Target, a DUF3037 domain-containing protein from Spirosoma: MSSNYAGIQHILDDLDKNSFISQYDVLKYEHTTVKFQLRLQIKFIDQSVLFTNEYIGSTIRKYAFHWQQFDNQSIIRWDNAPHFPKLSSFPHHKHDYRQALEIVTDSVDISLVEVLTYIHNQLTNL
Starting antibody Fv (H: heavy chain, L: light chain, each numbered sequentially): VH: QVQLVESGGGVVQPGRSLRLSCAASGFTFSNYIMHWVRQTTGKGLEWVAIIGVNGFIKYYADSVKGRLTISRDNSKNTLYLQMNSLRVEDTALYYCARMVIYPEVGGVAFDIWGQGTMVTVSS VL: DIQMTQSPSTLSASVGDRVTITCRASQSIKSKLAWYQQKPGKAPNLLIYKASNLQSGVPSRFSGSGSGTEFTLTISSLQPDDFATYYCQQQYNGYTFGQGTRVEIK

Predicted complex (target, then binder):
Amino acid sequence: MSSNYAGIQHILDDLDKNSFISQYDVLKYEHTTVKFQLRLQIKFIDQSVLFTNEYIGSTIRKYAFHWQQFDNQSIIRWDNAPHFPKLSSFPHHKHDYRQALEIVTDSVDISLVEVLTYIHNQLTNL
Amino acid sequence: QVQLVESGGGVVQPGRSLRLSCAASGFTFSNYIMHWVRQTTGKGLEWVAIIGVNGFIKYYADSVKGRLTISRDNSKNTLYLQMNSLRVEDTALYYCARMVIYPEVGGVAFDIWGQGTMVTVSS
Amino acid sequence: DIQMTQSPSTLSASVGDRVTITCRASQSIKSKLAWYQQKPGKAPNLLIYKASNLQSGVPSRFSGSGSGTEFTLTISSLQPDDFATYYCQQQYNGYTFGQGTRVEIK
């Protein structure tokens, strides 16, 4: 309870310190004793945007992280909607739109921090 | 030593096309986000476009969207600006610029600029 | 869109003067602001990044301050090499420049 409140302020503090983020907006934040929901819009220094939606209930975590260009062209989406039962990582998966055809592959149960790290590495070779 | 050199400017009539190039040397071009910026006496510096390190992510100022296209060839260390349907208001000195990231303190800036190439659009 | 307004547009000063240039954003940009110097016929040069950090090789008489919507560039003792035009640039949403401040010899 108090750790979850500290968790959102900790998340926002981390975003403020990230040199690859130009701005962010909190689109939705809800935290009760039984659920946590957070929706962010994060703009990076190359003007690309990450939309996040995380829900944590008592027994389940649902997420979608959608990285796109400013003009809404999709780059990569990570989510755990149960649409791809043949993947070894089911329900977790990654959509890659950078090819001529969309490619869906295995993904970990990915965190916001891990997504931000991935995008950081894509923005530079650092 | 670190250098950006623009070329391809000239005098053209409205509605015509022009392609600008920016040759990079003295640094690892493929590691840097790149920009085009233009300048007129009336409006000063105006940001035009940004391109990501691998050329996938592109973003444009509203004034040029749909008419100008930024691209890069990392194997040739060259940044490009394809300019189509040129208008009189596109008359400017065009600079390419390198963006640096300051990870310890945070922030970004345009630390290296070329000398510019002049584009004049007149009938 | 974030508008950047510099003041004054033109400033006359003498060598040795303390010079202050102001840049105002139409909304908060936190500290995401850079300052550039441009001499006639030359490309802009970076002076300050993230509002107050001096770029390597820039003389210590230059300093920047501010956050949110109001920012200043200060030259503590103007030198002959400092007669130029100065631009601020916000980096919070896009990369918009101010209209410039020309510093002239009195």

Every structure and every outcome below was computed; none was measured in the lab.

### Round 1: H:Y59K and H:G106E

Predicted affinity decreased sharply with this pair, so the starting design remained the best design so far. H:Y59, in CDR-H2, had packed against the target's Q47 and F70, while H:G106, in CDR-H3, only grazed S19. The variant gave no reliable pose, so its new contacts are unknown. Lysine has no aromatic ring to lay against F70, which may be part of the problem, but the round cannot separate the two mutations.

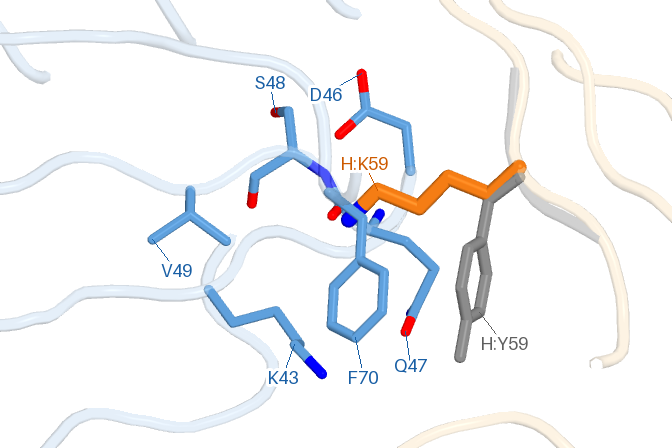
H:Y59K near the target's Q47 and F70, with the old side chain gray, the new one orange and the target's residues blue, the variant being laid onto the earlier design's pose. Only one of the repeated predictions is pictured each time, with dashes for its possible hydrogen bonds; the text goes by what most predictions agree on, which may be fewer bonds.

### Round 2: H:K58A and H:Y59I

These neighboring CDR-H2 mutations were predicted to destabilize the complex strongly, and neither was kept. H:K58 had made only a glancing contact with the target's Q69; H:Y59 was the residue packed on Q47 and F70. The model could not place the variant with confidence. Isoleucine is greasy but not aromatic, so a plausible reading is that position 59 needs a ring, not just a hydrophobic group.

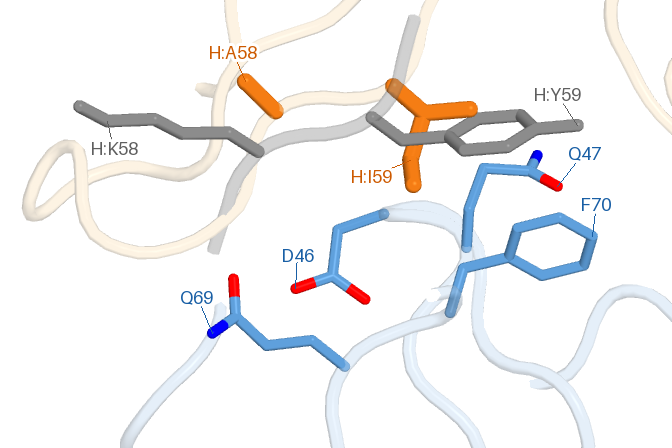
H:Y59I and H:K58A near the target's Q47, Q69 and F70.

### Round 3: H:N31Y and H:I57L

Computed binding went down by a large margin, and the starting design stayed in place. H:N31, in CDR-H1, lightly touched the target's T124 and N125. H:I57, in CDR-H2, was much more involved, packing against D46, S48, W67 and I75. Leucine is as greasy as isoleucine but differently shaped, so it may fit that crowded site less well. With no dependable pose, this stays a guess, and the tyrosine could equally be at fault.

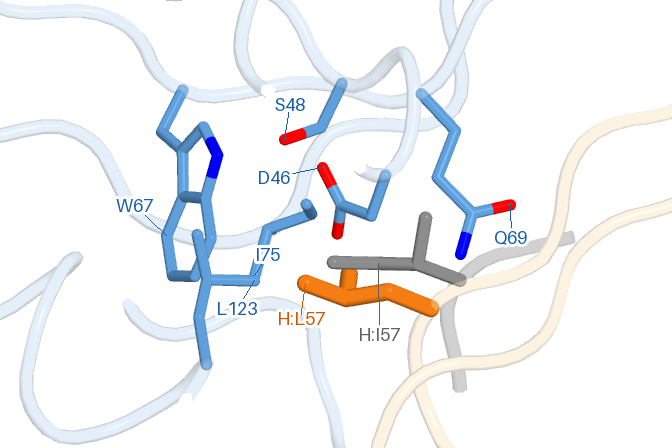
H:I57L near the target's D46, S48, W67 and I75.

### Round 4: H:F56R and H:I101L

Predicted binding was reduced, though less severely than in the rounds above, and both mutations were dropped. H:F56, in CDR-H2, had packed on the target's R98; H:I101, in CDR-H3, had packed on F20 and I45. An arginine at 56 would put one positive charge near another, a likely source of repulsion. The variant's pose was too uncertain to check this, or to show what leucine did at 101.

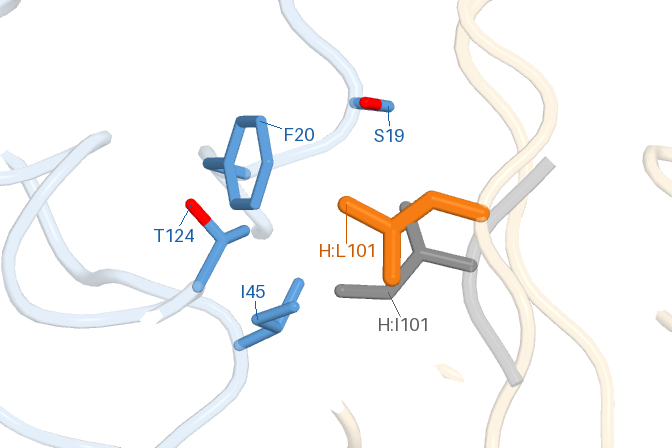
H:I101L near the target's F20 and I45.

### Round 5: H:N54G and L:G94Y

This combination brought a steep drop in predicted affinity and was not carried forward. H:N54, in CDR-H2, had only brushed the target's Q122. L:G94, in CDR-L3, had used its backbone to hydrogen-bond to Q47. Tyrosine adds a great deal of bulk where glycine had no side chain at all, and crowding is a reasonable suspicion. No trustworthy pose came out, so the blame cannot be assigned.

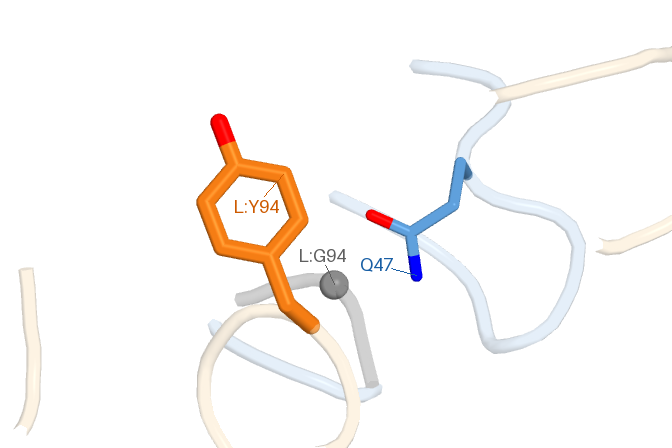
L:G94Y near the target's Q47.

### Round 6: H:Y59H and L:Y92F

Predicted binding was essentially unchanged, so the starting design was still the one to beat. H:H59 packed on the target's Q47 and F70 just as tyrosine had. In CDR-L3, L:F92 kept both the backbone hydrogen bond to S22 and the packing on Q23. Both replacements are aromatic, which probably explains why the contacts survived.

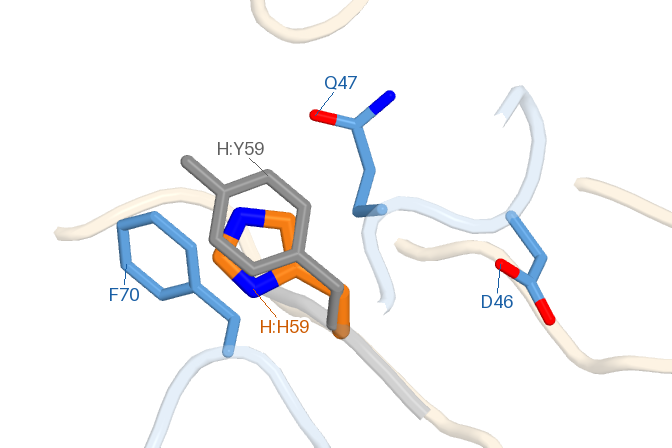
H:Y59H near the target's Q47 and F70.

### Round 7: H:Y59F and L:Y92T

Here predicted affinity increased, and the pair became part of the best design so far. H:F59 held the same packing on the target's Q47 and F70, which suggests that the ring matters there more than tyrosine's hydroxyl. L:T92 kept its backbone hydrogen bond to S22 but gave up the packing on Q23. Elsewhere, H:F56 no longer packed on R98. The contacts therefore show losses, not gains, and do not explain the improvement.

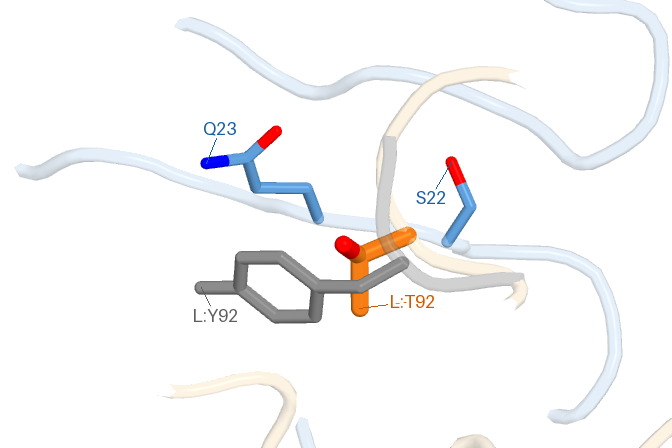
L:Y92T near the target's S22 and Q23.

### Round 8: H:V53I and L:G94V

The complex was predicted to be destabilized, and the round 7 design was retained. On paper the variant touched more: H:I53, in CDR-H2, added T124 to its packing on the target's L123 and N125, and L:V94 packed on Q47 while keeping the backbone hydrogen bond. H:N31 and H:F56 gained contacts too. Against that, H:S30 lost its backbone hydrogen bond to N125, and H:I57 its packing on S48. The extra bulk may have disturbed these neighbors.

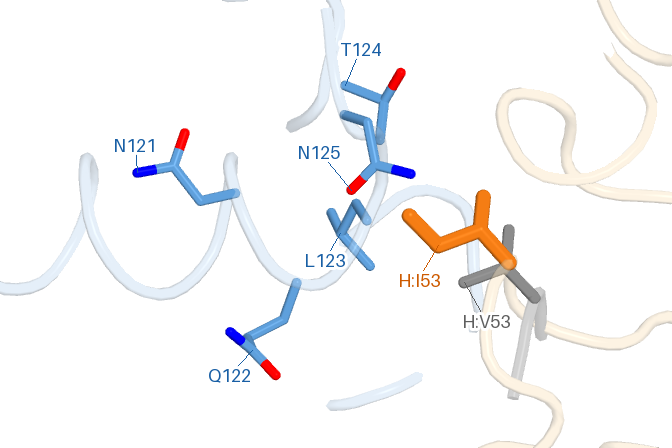
H:V53I near the target's L123, T124 and N125.

### Round 9: H:N31T and H:P103D

Computed binding neither rose nor fell noticeably, and the round 7 design was kept. H:T31 still skimmed the target's T124 and N125 but no longer reached L126. In CDR-H3, H:P103 had lightly touched S19, whereas H:D103 lightly touched F20. H:F56 regained its packing on R98 and H:I57 gained packing on W67. Both mutated residues made only slight contacts before and after, which fits the flat result.

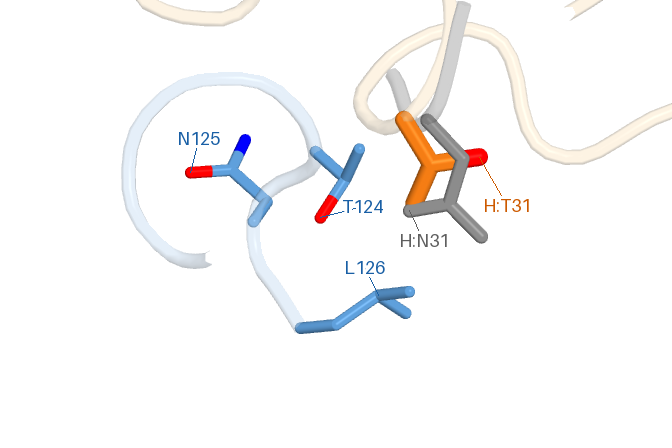
H:N31T near the target's T124, N125 and L126.

### Round 10: H:M99V and L:T92Y

Predicted affinity decreased heavily, and neither mutation was adopted. H:M99, in CDR-H3, had packed on the target's I45. L:T92Y put back the starting residue at a position whose backbone hydrogen-bonds to S22. Valine is shorter than methionine and may fill the space by I45 less well. The variant's pose was not dependable, so that idea is untested.

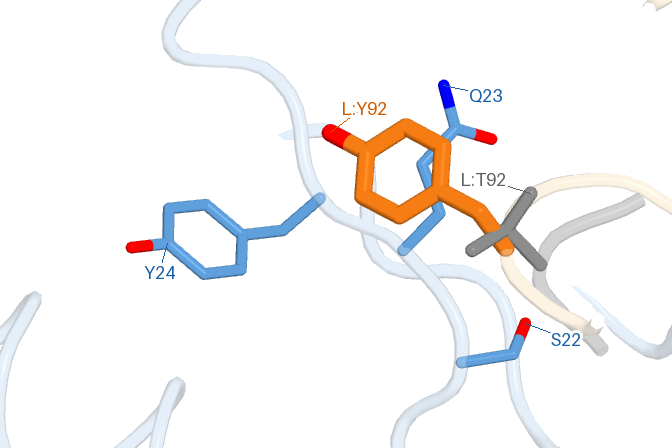
L:T92Y near the target's S22 and Q23.

### Round 11: H:N31Y and L:T92L

This pair was predicted to weaken binding greatly, leaving the round 7 design in place. Yet the contacts looked richer: H:Y31 packed on the target's N125 and L126, L:L92 added packing on Q23 to its backbone hydrogen bond with S22, and H:F56, H:I57 and H:K58 gained contacts as well. Nothing in that list accounts for the drop. It is a useful warning that more contacts need not mean better predicted binding.

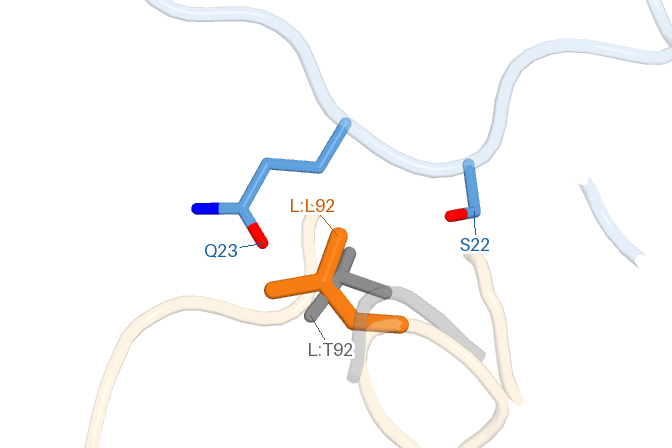
L:T92L near the target's S22 and Q23.

### Round 12: H:S30P and L:G94K

Predicted binding held level, and the mutations were set aside. H:P30, in CDR-H1, preserved the backbone hydrogen bond to the target's N125, and L:K94 preserved the one to Q47. L:Y95 also picked up packing on Q47. Since both positions work through the backbone, changing their side chains probably mattered little here.

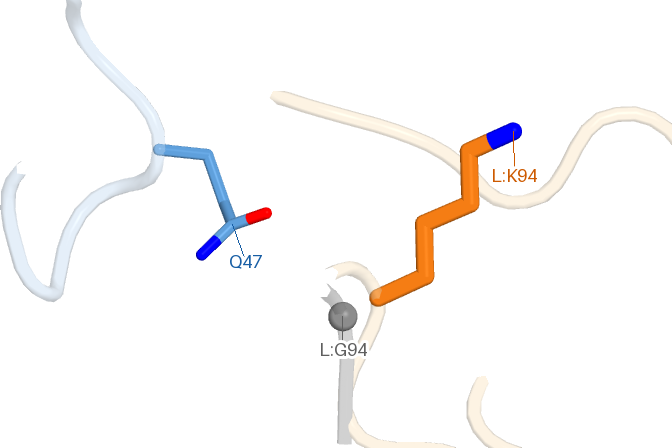
L:G94K near the target's Q47.

### Round 13: H:N54L and H:G106L

A large fall in computed binding followed, and the round 7 design stood. In that design H:N54 hydrogen-bonded to the target's N125, while H:G106 just touched S19. Leucine's side chain cannot hydrogen-bond, so the link from position 54 was probably lost. Leucine at 106 also adds bulk beside S19. Without a confident pose, the two effects cannot be weighed.

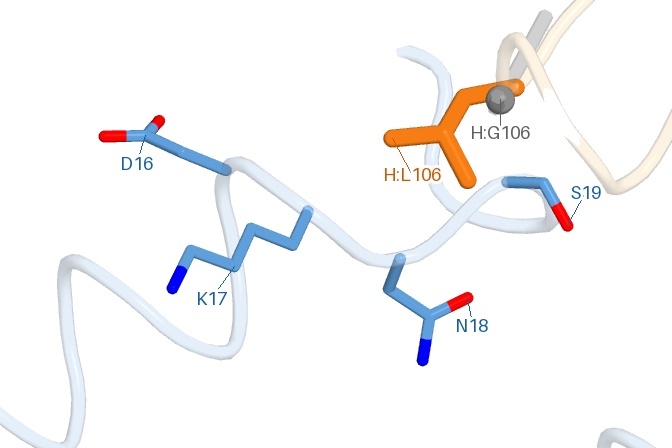
H:G106L near the target's S19.

### Round 14: H:I50R and H:P103F

Predicted affinity dropped steeply, and both mutations were discarded. H:I50, in CDR-H2, had packed on the target's D46; H:P103 had made a slight contact with S19. Arginine could in principle attract D46, but placing a large charged group where a greasy one had packed is probably costly. The pose was unreliable, and phenylalanine at 103 may have contributed.

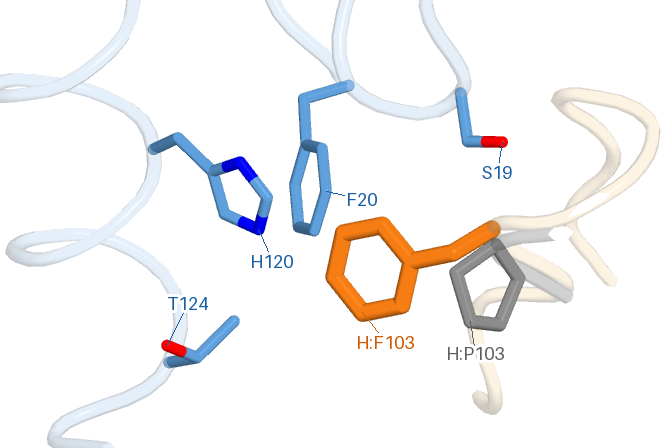
H:P103F near the target's S19, F20 and H120, laid onto the earlier design's pose.

### Round 15: H:N31R and H:P103E

The pair was predicted to stabilize the complex, and both mutations entered the best design so far. H:R31 brushed the target's T124, N125 and L126 much as asparagine had. The visible change was at H:E103, which packed on F20 and hydrogen-bonded to H120, where proline had only touched S19. Glutamate's polar, acidic side chain plausibly suits that histidine, though the arginine's share is unknown.

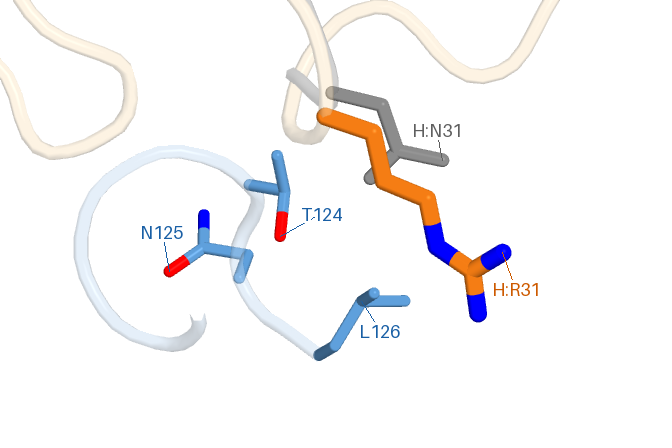
H:N31R near the target's T124, N125 and L126.

### Round 16: H:F59H and H:I101V

Predicted affinity increased again, and this pair was carried forward. H:H59 kept the packing on the target's Q47 and F70. H:V101 stayed on F20 but exchanged I45 for S19. Around them, H:I33 gained packing on D46, H:I57 gained packing on W67, and H:K58 gained a backbone hydrogen bond to Q69. The smaller valine may have let the loops settle closer, but the round does not isolate it.

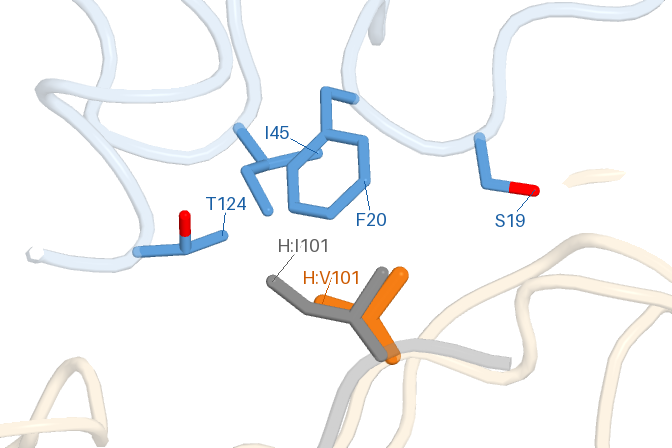
H:I101V near the target's S19, F20 and I45.

### Best design overall

The round 16 design finished best, with predicted affinity far above the start. It carries H:N31R, H:Y59H, H:I101V, H:P103E and L:Y92T, and its modelled interface is only moderately certain.

Best design: VH: QVQLVESGGGVVQPGRSLRLSCAASGFTFSRYIMHWVRQTTGKGLEWVAIIGVNGFIKHYADSVKGRLTISRDNSKNTLYLQMNSLRVEDTALYYCARMVVYEEVGGVAFDIWGQGTMVTVSS VL: DIQMTQSPSTLSASVGDRVTITCRASQSIKSKLAWYQQKPGKAPNLLIYKASNLQSGVPSRFSGSGSGTEFTLTISSLQPDDFATYYCQQQTNGYTFGQGTRVEIK

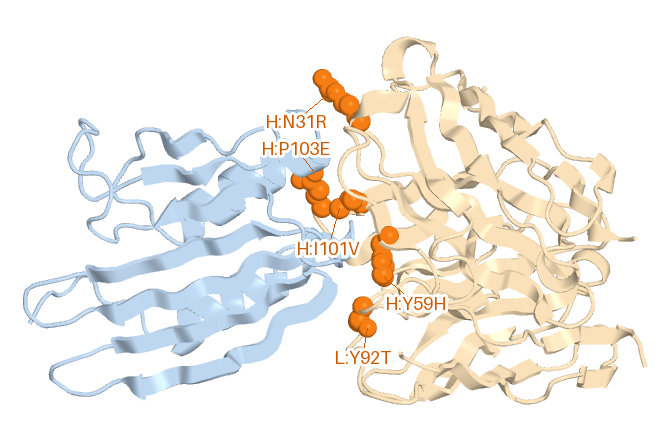
The whole final complex, with the target pale blue, the binder pale orange and the side chains that differ from the start as orange spheres.

### What this target wants from a binder

The predictions favor a greasy heavy-chain core over the target's I45 and D46, built from H:I33, H:I50, H:I57, H:M99 and H:V108. Changes at 50, 57 and 99 all came with large predicted losses, though always alongside a second mutation. Position 59 favors an aromatic ring against Q47 and F70: tyrosine, phenylalanine and histidine all held that packing, while lysine and isoleucine appeared only in failing pairs.

In CDR-H3, valine at 101 and glutamate at 103 appeared in improved designs, near S19, F20 and H120. Aspartate at 103 changed nothing. At 31, arginine was in an improving pair and threonine in a neutral one, but tyrosine was in two that failed badly.

On the light chain, the modelled contacts rest on L:K30 with D16, L:K32 with S22 and the backbone of I21, L:N93 with K43, and L:Y95 with the backbone of I45; none of these was mutated. Threonine is the favored choice at 92. L:G94 works through its backbone, and no replacement improved on it.

The predictions advise against positive charge near R98, bulk at H:G106, and losing H:N54, with the doubt that paired mutations leave. They also advise against judging a mutation by its number of contacts alone.